# Varying a minibinder against the UPF0102 protein DIU82_02560

The target was the UPF0102 protein DIU82_02560, from an unclassified Bacillota bacterium.

Target sequence: MTARARAASGRLAEAAAAQTLTALGYQILTRNYRCRRGEIDLIARHGSFIVFVEVKARRRGIPDSLEAVDARKRRRMVRAAMEYLAERRLLGAPVRFDVAAVLLDDLGRPMDVHVVQDAFWAGE

Starting binder: MSEDADEMIDAFLSGKKDLKDLNSAERFIYYALMLSVEDDLEEVRDYLRDNGDDPDPDELARLVADAEKDIDAFEKVDPKEARKFRRKMRRLVR

This is the structural model for those sequences.
């Protein structure tokens, strides 16, 4: 798979995640939030929570070194979340971090989306 | 958000609340401040690793100043851990 095909698969995975979240009652607030300190794939409201969502795309047969990459990714995501909340004067709101796990077929197309609510916490 | 939430955050950021009594919003802020320091120290370490033979003193000073600013903010909520971060930074730039 080329770099261009991987980028297209990432965009498809994110769109599928957003569609699934909306169907589950989330209200998407921001996509691809970026700041100097990090980035967040999707930001949503769900109930009383401001929810920061990591989209994880998986293909069959590709190894996943989640814990090493996840730790650095978690730090950057938490820093970006704090900046987002400060910018919108939402410090103090209940926050949650969710994972949208997207299974891709051999052509990089989304087959399924599984949402794990409260998948991790900043201090864990 | 609410005035009560803002007051609790202000008390925490002023060091007037015990760490064990943090609510979820305060705990989030604590860890966000701590992780910001860790990332700054990693950036200093990475810069020195990549430029160890000839670091630009102005760029290094900027990275250190960014780290010191975040350590100062974190010190307000955990002075003991902030001192550990300061020692770690001094060791990195020696």
């Amino acid at each position: 798979m080329t770099a261009r095909a991987r980028a297209a698969s990432g965009r498809l995975a994110e769109a599928a995640a957003a569609q699934t979240l909306t169907a589950l009652g989330y209200q998407i607030l921001t996509r691809n939030y970026r700041c100097r300190r990090g980035e967040i794939d999707l930001i949503a409201r769900h109930g009383s929570f401001i929810v920061f969502v990591e989209v994880k795309a998986r293909r069959r047969g590709i190894p996943d070194s989640l814990e090493a990459v996840d730790a650095r990714k978690r730090r950057r995501m938490v820093r970006a979340a704090m900046e987002y909340l400060a910018e919108r004067r939402l410090l103090g709101a209940p926050v949650r971090f969710d994972v949208a796990a997207v299974l891709l077929d051999d052509l990089g197309r989304p087959m399924d989306v599984h949402v794990v609510q409260d998948a991790f916490w900043a201090g864990e | 958000m609410s005035e009560d939430a803002d007051e609790m955050i202000d008390a925490f950021l002023s060091g007037k609340k015990d760490l064990k009594d943090l609510n979820s919003a305060e705990r989030f802020i604590y860890y966000a401040l701590m992780l910001s320091v860790e990332d700054d120290l990693e950036e200093v370490r990475d810069y020195l690793r990549d430029n160890g033979d000839d670091p630009d003193p102005d760029e290094l000073a900027r990275l250190v100043a960014d780290a010191e600013k975040d350590i100062d903010a974190f010190e307000k909520v955990d002075p003991k851990e902030a001192r550990k971060f300061r020692r770690k930074m001094r060791r990195l730039v020696r």

The structures and binding effects described here, however plausible, were computed rather than measured.

## 1. Asp4→Ala/Arg27→Glu/Leu35→Tyr

The first variant carried Asp4→Ala/Arg27→Glu/Leu35→Tyr. Predicted outcome: a large gain of affinity. On the binder's second helix, Leu35 had rested against target Arg75 and Val78. Tyrosine kept those contacts, reached target Arg79 and Ala122, and hydrogen-bonded to the Ala122 backbone. Binder Arg27 had only grazed target Trp121, whereas Glu27 hydrogen-bonded to it, and Ala4 in the first helix newly met target Arg89. Swapping arginine for glutamate probably suited this arginine-rich target, though no replacement could be credited alone. All three entered the incumbent, the best design so far.

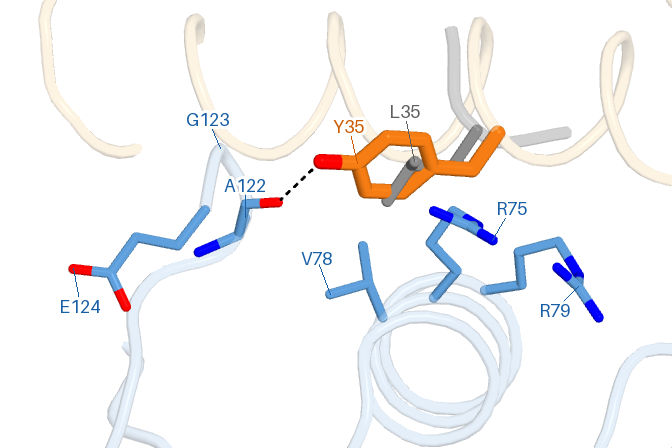
Leu35→Tyr near target Arg75, Val78, Arg79 and Ala122, with the old side chain gray, the new one orange and target residues blue. In every panel, a dashed line is a polar contact in that particular model; the description keeps to bonds found in a majority of the models.

## 2. Phe28→Asn/Ala32→Asp/Asp39→Ala

After Phe28→Asn/Ala32→Asp/Asp39→Ala, the binder was predicted to hold the target far more loosely than the incumbent did. No reliable complex emerged. Binder Phe28 had occupied a hydrophobic patch including target Val78, Met82, Leu85, Val95 and Phe97, with binder Ala32 against Met82. Polar groups there would presumably shed water without compensation. Ala39 also could not keep the salt bridge to target Arg79.

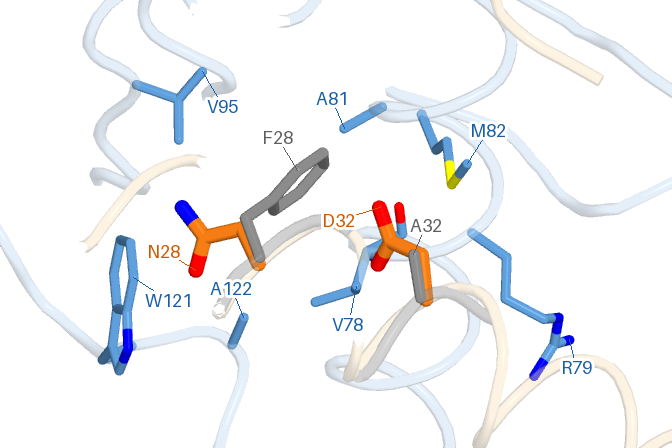
Phe28→Asn/Ala32→Asp laid onto the incumbent's pose, near target Val78, Met82 and Val95.

## 3. Ile29→Leu/Tyr35→Phe

After Ile29→Leu/Tyr35→Phe, predicted affinity was much lower. The binder found no dependable placement. Phe35 lacked the hydroxyl that could bond to the backbone of target Ala122, while binder Ile29 had only brushed target Met82 and Leu91. Since the starting design docked with leucine at 35, the missing hydroxyl seemed an incomplete explanation.

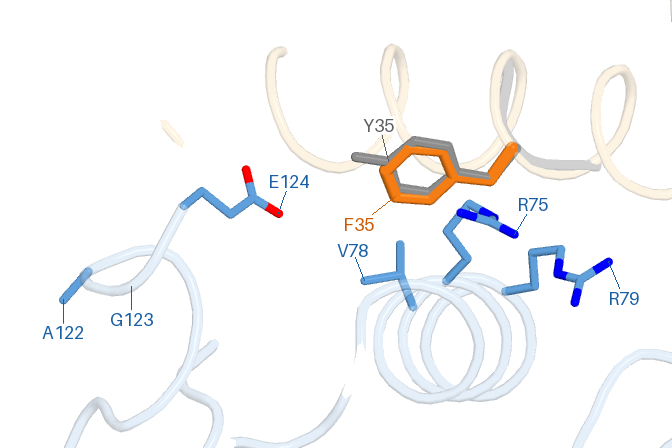
Tyr35→Phe near target Arg75, Val78 and Ala122.

## 4. Ala32→Val/Tyr35→Ser/Glu42→Asp

For Ala32→Val/Tyr35→Ser/Glu42→Asp, the prediction was a major setback. The docking became uncertain. Serine was probably too short to cover target Arg75, Val78 and Arg79 as tyrosine had, and branched valine may have crowded target Met82. Asp42 shortened the side chain that had paired with target Arg72.

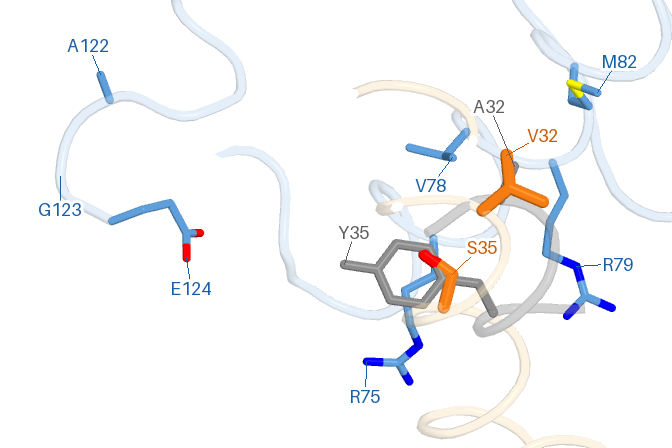
Ala32→Val/Tyr35→Ser near target Arg75, Val78, Arg79 and Met82.

## 5. Tyr31→Glu/Asp70→Ser

With Tyr31→Glu/Asp70→Ser, predicted binding suffered badly. No convincing arrangement remained. Binder Tyr31 had lain against target Ala122 and Gly123, a loop surface that a flat ring likely covered better than a carboxylate. In the binder's third helix, Ser70 gave up the charge that had engaged target Arg37.

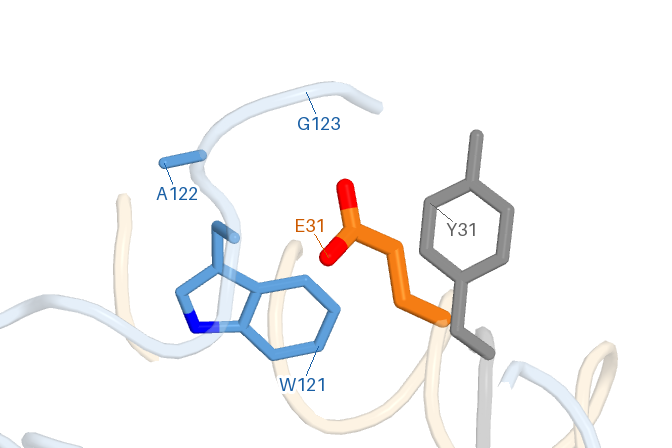
Tyr31→Glu near target Trp121, Ala122 and Gly123.

## 6. Phe28→Arg/Asp66→Leu

Modelling suggested that Phe28→Arg/Asp66→Leu severely hindered recognition of the target. The complex could not be placed reliably. Binder Arg28 brought a charge to the hydrophobic patch, and Leu66 removed the partner of target Arg36. Both plausibly mismatched their surroundings.

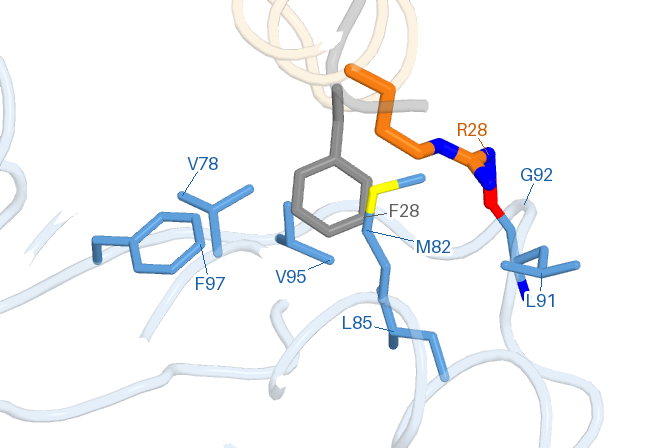
Phe28→Arg near target Met82, Leu85, Val95 and Phe97.

## 7. Met1→Ala/Glu38→Asp/Asp40→Tyr/Glu42→Trp

Next came Met1→Ala/Glu38→Asp/Asp40→Tyr/Glu42→Trp. Predicted outcome: a large loss of affinity. No settled binding mode appeared. Binder Asp40 and Glu42 had formed salt bridges with target Arg37 and Arg72, which neutral rings could not reproduce. Binder Met1 had touched target Met82, and Glu38 had skimmed target Arg75, so shortening them may have contributed.

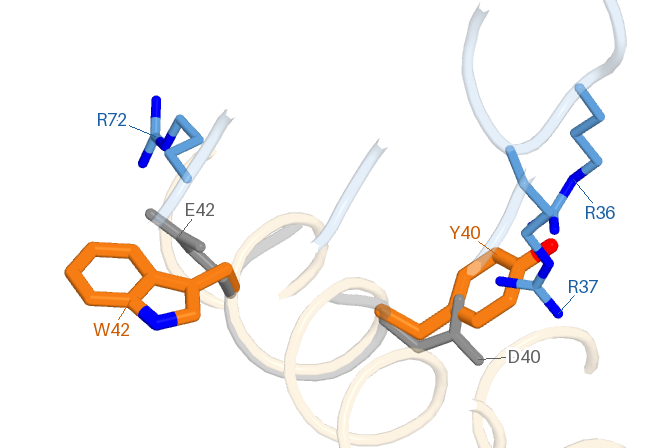
Asp40→Tyr/Glu42→Trp laid onto the incumbent's pose, near target Arg36, Arg37 and Arg72.

## 8. Ala5→Leu/Ala32→Val

After Ala5→Leu/Ala32→Val, the binder's expected grip was far looser than the incumbent's. Its position was again unresolved. Binder Ala5 had lightly touched target Met82, Ala86 and Leu91, and Ala32 had sat against Met82. Both replacements added bulk, and this second poor result involving Val32 hinted that position 32 had little room.

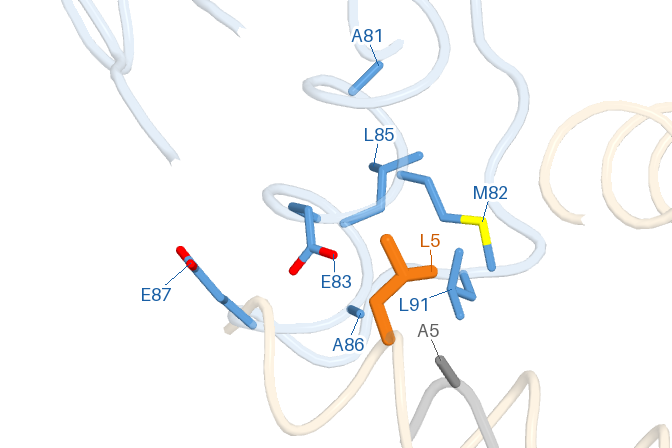
Ala5→Leu laid onto the incumbent's pose, near target Met82, Ala86 and Leu91.

## 9. Glu27→Phe/Phe28→Gly

After Glu27→Phe/Phe28→Gly, computed affinity fell steeply. No trustworthy complex formed. Binder Phe27 could not keep the hydrogen bond to target Trp121, and Gly28 offered nothing to the hydrophobic patch. A ring one position earlier would point elsewhere on the helix and probably could not substitute.

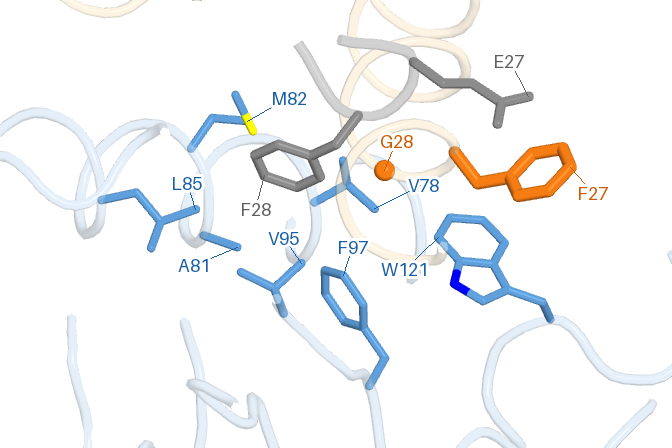
Glu27→Phe/Phe28→Gly near target Val95, Phe97 and Trp121.

## 10. Tyr31→His/Tyr35→Met/Glu42→Met

Tyr31→His/Tyr35→Met/Glu42→Met amounted to a severe predicted setback. The docking was unreliable. Binder His31 offered a smaller ring to target Ala122 and Gly123, Met35 lacked tyrosine's hydrogen-bond donor, and Met42 had no charge for target Arg72. Any of these could have mattered.

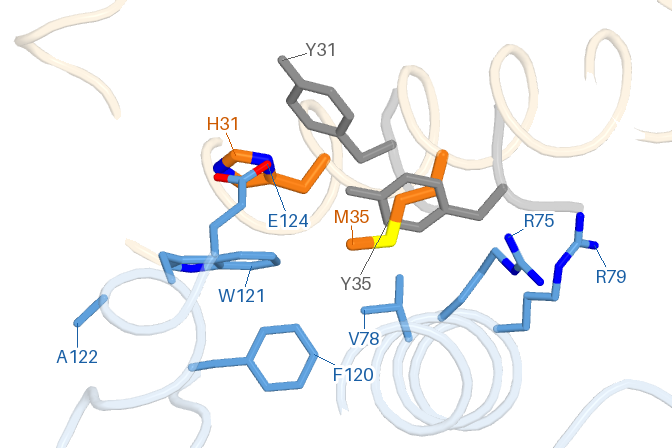
Tyr31→His/Tyr35→Met near target Arg75, Val78, Trp121 and Ala122.

## 11. Phe28→Leu/Ala32→Gly

With Phe28→Leu/Ala32→Gly, predicted binding improved. Binder Leu28 still met target Ala81, Met82, Leu85, Val95 and Phe97, though no longer Val78 or Trp121. Gly32 only skimmed target Val78, Arg79 and Met82. Binder Ser24 moved from target Trp121 to hydrogen-bond with the Val95 backbone, while Glu27 lost its bond to Trp121. Smaller side chains may have let the helix settle differently, but the contacts alone did not explain the gain. This variant became the incumbent.

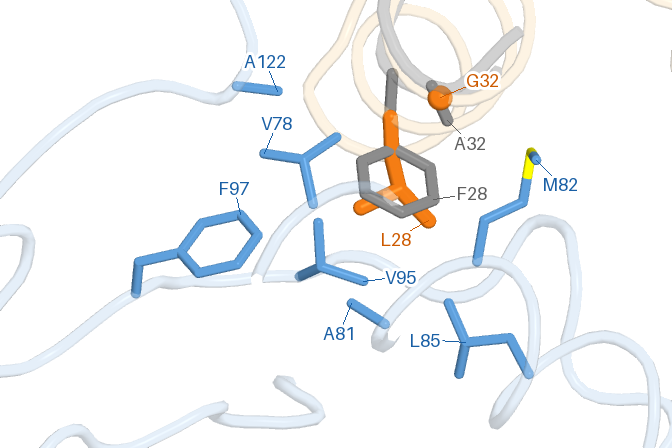
Phe28→Leu/Ala32→Gly near target Met82, Leu85, Val95 and Phe97.

## 12. Tyr35→His/Asp39→Trp

The calculations suggested that Tyr35→His/Asp39→Trp hindered recognition. Binder His35 still lay against target Arg75, Val78 and Arg79 but lost the hydrogen bond to the Ala122 backbone. Trp39 rested on target Arg37 and Arg79, replacing the aspartate's salt bridges. Binder Ala25 also left target Gly92. Histidine's shorter reach or tryptophan's bulk may have been responsible.

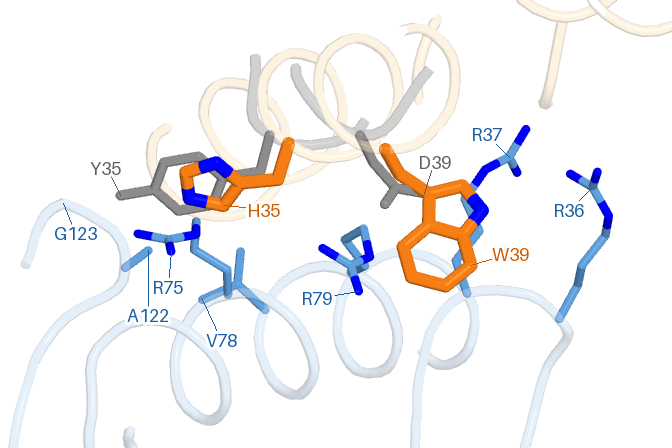
Tyr35→His/Asp39→Trp near target Arg37, Arg75, Arg79 and Ala122.

## 13. Ser24→Lys/Asp39→Ile

This variant introduced Ser24→Lys/Asp39→Ile. Predicted outcome: a gain of affinity. Binder Ile39 traded salt bridges for packing against target Arg37, Arg76 and Arg79, perhaps exploiting the nonpolar stems of those side chains. Lys24 lay on target Trp121 instead of Val95. Elsewhere, binder Glu27 regained its bond to Trp121, Tyr35 bonded to the backbone of target Gly123, and Glu42 paired with target Arg75, although Leu28 withdrew from target Ala81, Met82 and Leu85. Both replacements were carried forward.

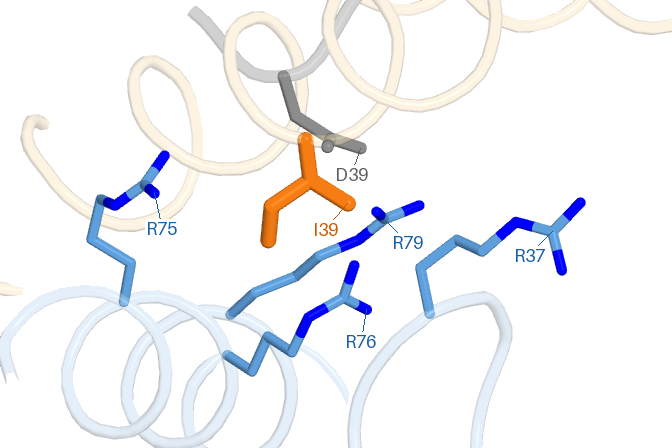
Asp39→Ile near target Arg37, Arg75, Arg76 and Arg79.

## 14. Met1→Leu/Asp66→Ser

After Met1→Leu/Asp66→Ser, the binder was expected to hold on about as tightly as the incumbent. Binder Leu1, like the methionine, made only glancing contact around target Ala86. Ser66 exchanged a salt bridge to target Arg36 for a hydrogen bond to target Arg37, possibly a fair trade. Neither replacement was kept.

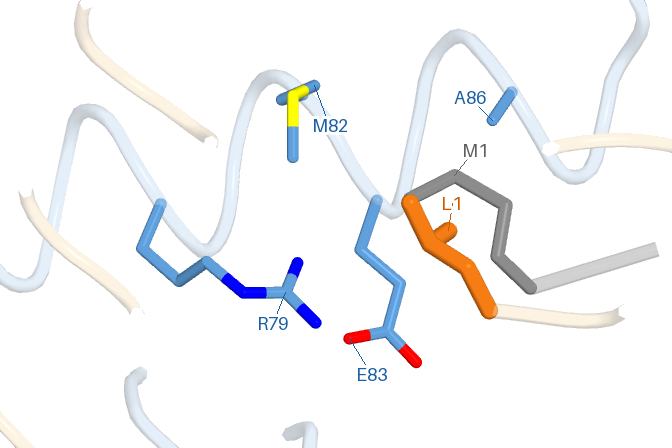
Met1→Leu near target Arg79, Met82, Glu83 and Ala86.

## 15. Lys24→Ile/Leu28→Met/Ser36→Arg/Glu43→Asp

After Lys24→Ile/Leu28→Met/Ser36→Arg/Glu43→Asp, predicted affinity was far lower. No credible docking was found. Binder Ser36 had touched target Arg79, so an arginine there invited crowding and repulsion. The other replacements altered binder Lys24 on target Trp121, Leu28 on Val95 and Phe97, and Glu43's salt bridge to Arg76, leaving the cause uncertain.

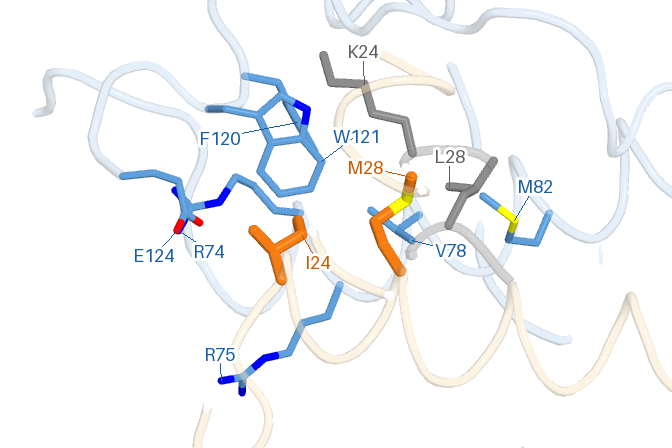
Lys24→Ile/Leu28→Met near target Val78, Met82 and Trp121.

## 16. Ala25→Pro/Ser36→Gly/Glu42→Asp/Glu43→Asn

For Ala25→Pro/Ser36→Gly/Glu42→Asp/Glu43→Asn, the prediction was an improvement. Binder Pro25 stayed against target Gly92. Gly36 only grazed target Arg37 and Arg79, and a hydrogen bond appeared between Arg79 and the backbone of binder Gly32, perhaps because removing the serine made room. Binder Asp42 kept the salt bridge to target Arg75 but not Arg72, while Asn43 lost its contacts with target Arg37 and Arg76. All four joined the incumbent.

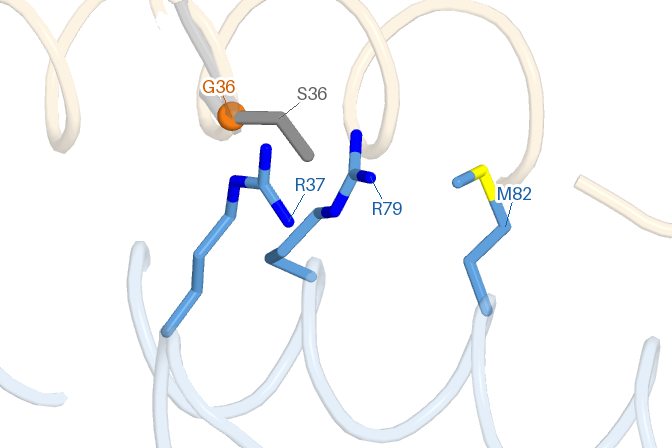
Ser36→Gly near target Arg37, Arg79 and Met82.

## 17. Ala5→Leu/Asn51→Tyr/Lys88→Glu

With Ala5→Leu/Asn51→Tyr/Lys88→Glu, predicted binding was essentially unaffected. Binder Ala5 had brushed target Leu91, but none of the new side chains made lasting target contact. Binder Asp46 gained a salt bridge to target Arg72, while Met1 left target Met82. The incumbent stayed. The tolerance of Leu5 here cast further suspicion on Val32 in variant 8.

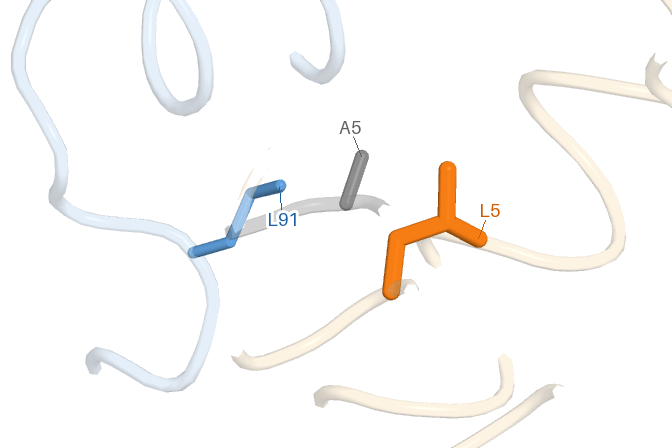
Ala5→Leu near target Leu91.

## What the predictions favored

Variant 16 was the best overall, predicted to bind far better than the starting design, with a confidently modelled interface.

Final binder: MSEAADEMIDAFLSGKKDLKDLNKPEELIYYGLMYGVEIDLDNVRDYLRDNGDDPDPDELARLVADAEKDIDAFEKVDPKEARKFRRKMRRLVR

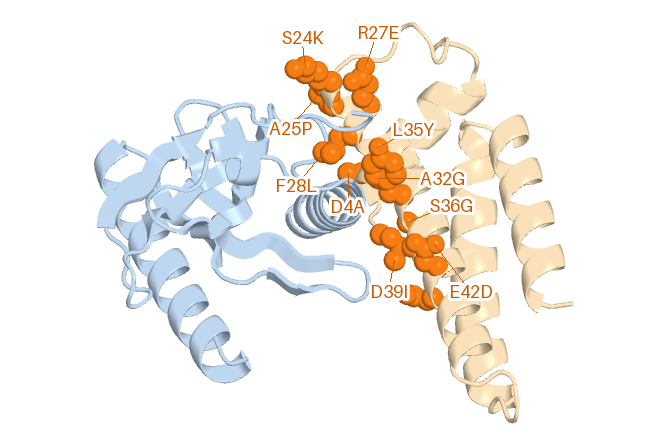
The final complex, with the target pale blue, the binder pale orange and side chains differing from the start as orange spheres.

The binder's second helix carried most of the interface. The predictions favored leucine, or earlier phenylalanine, at binder position 28 against target Val95 and Phe97. They favored tyrosines at 31 and 35 beside the target's Ala122–Gly123 loop, with Tyr35 also covering target Arg75 and Val78. Binder Lys24 and Glu27 suited target Trp121. Small residues at 32 and 36 apparently left room for target Met82 and Arg79, while isoleucine at 39 fitted among the arginines. Around the edge, acidic binder residues at 38, 40, 42, 66 and 70 paired with target Arg36, Arg37 and Arg75, though not every salt bridge was needed.

The predictions disfavored variants with polar residues or glycine at binder position 28, anything larger than alanine at 32, arginine at 36, neutral residues at 40 or 42, or either tyrosine replaced. Because replacements always came in groups, these preferences remained inferences.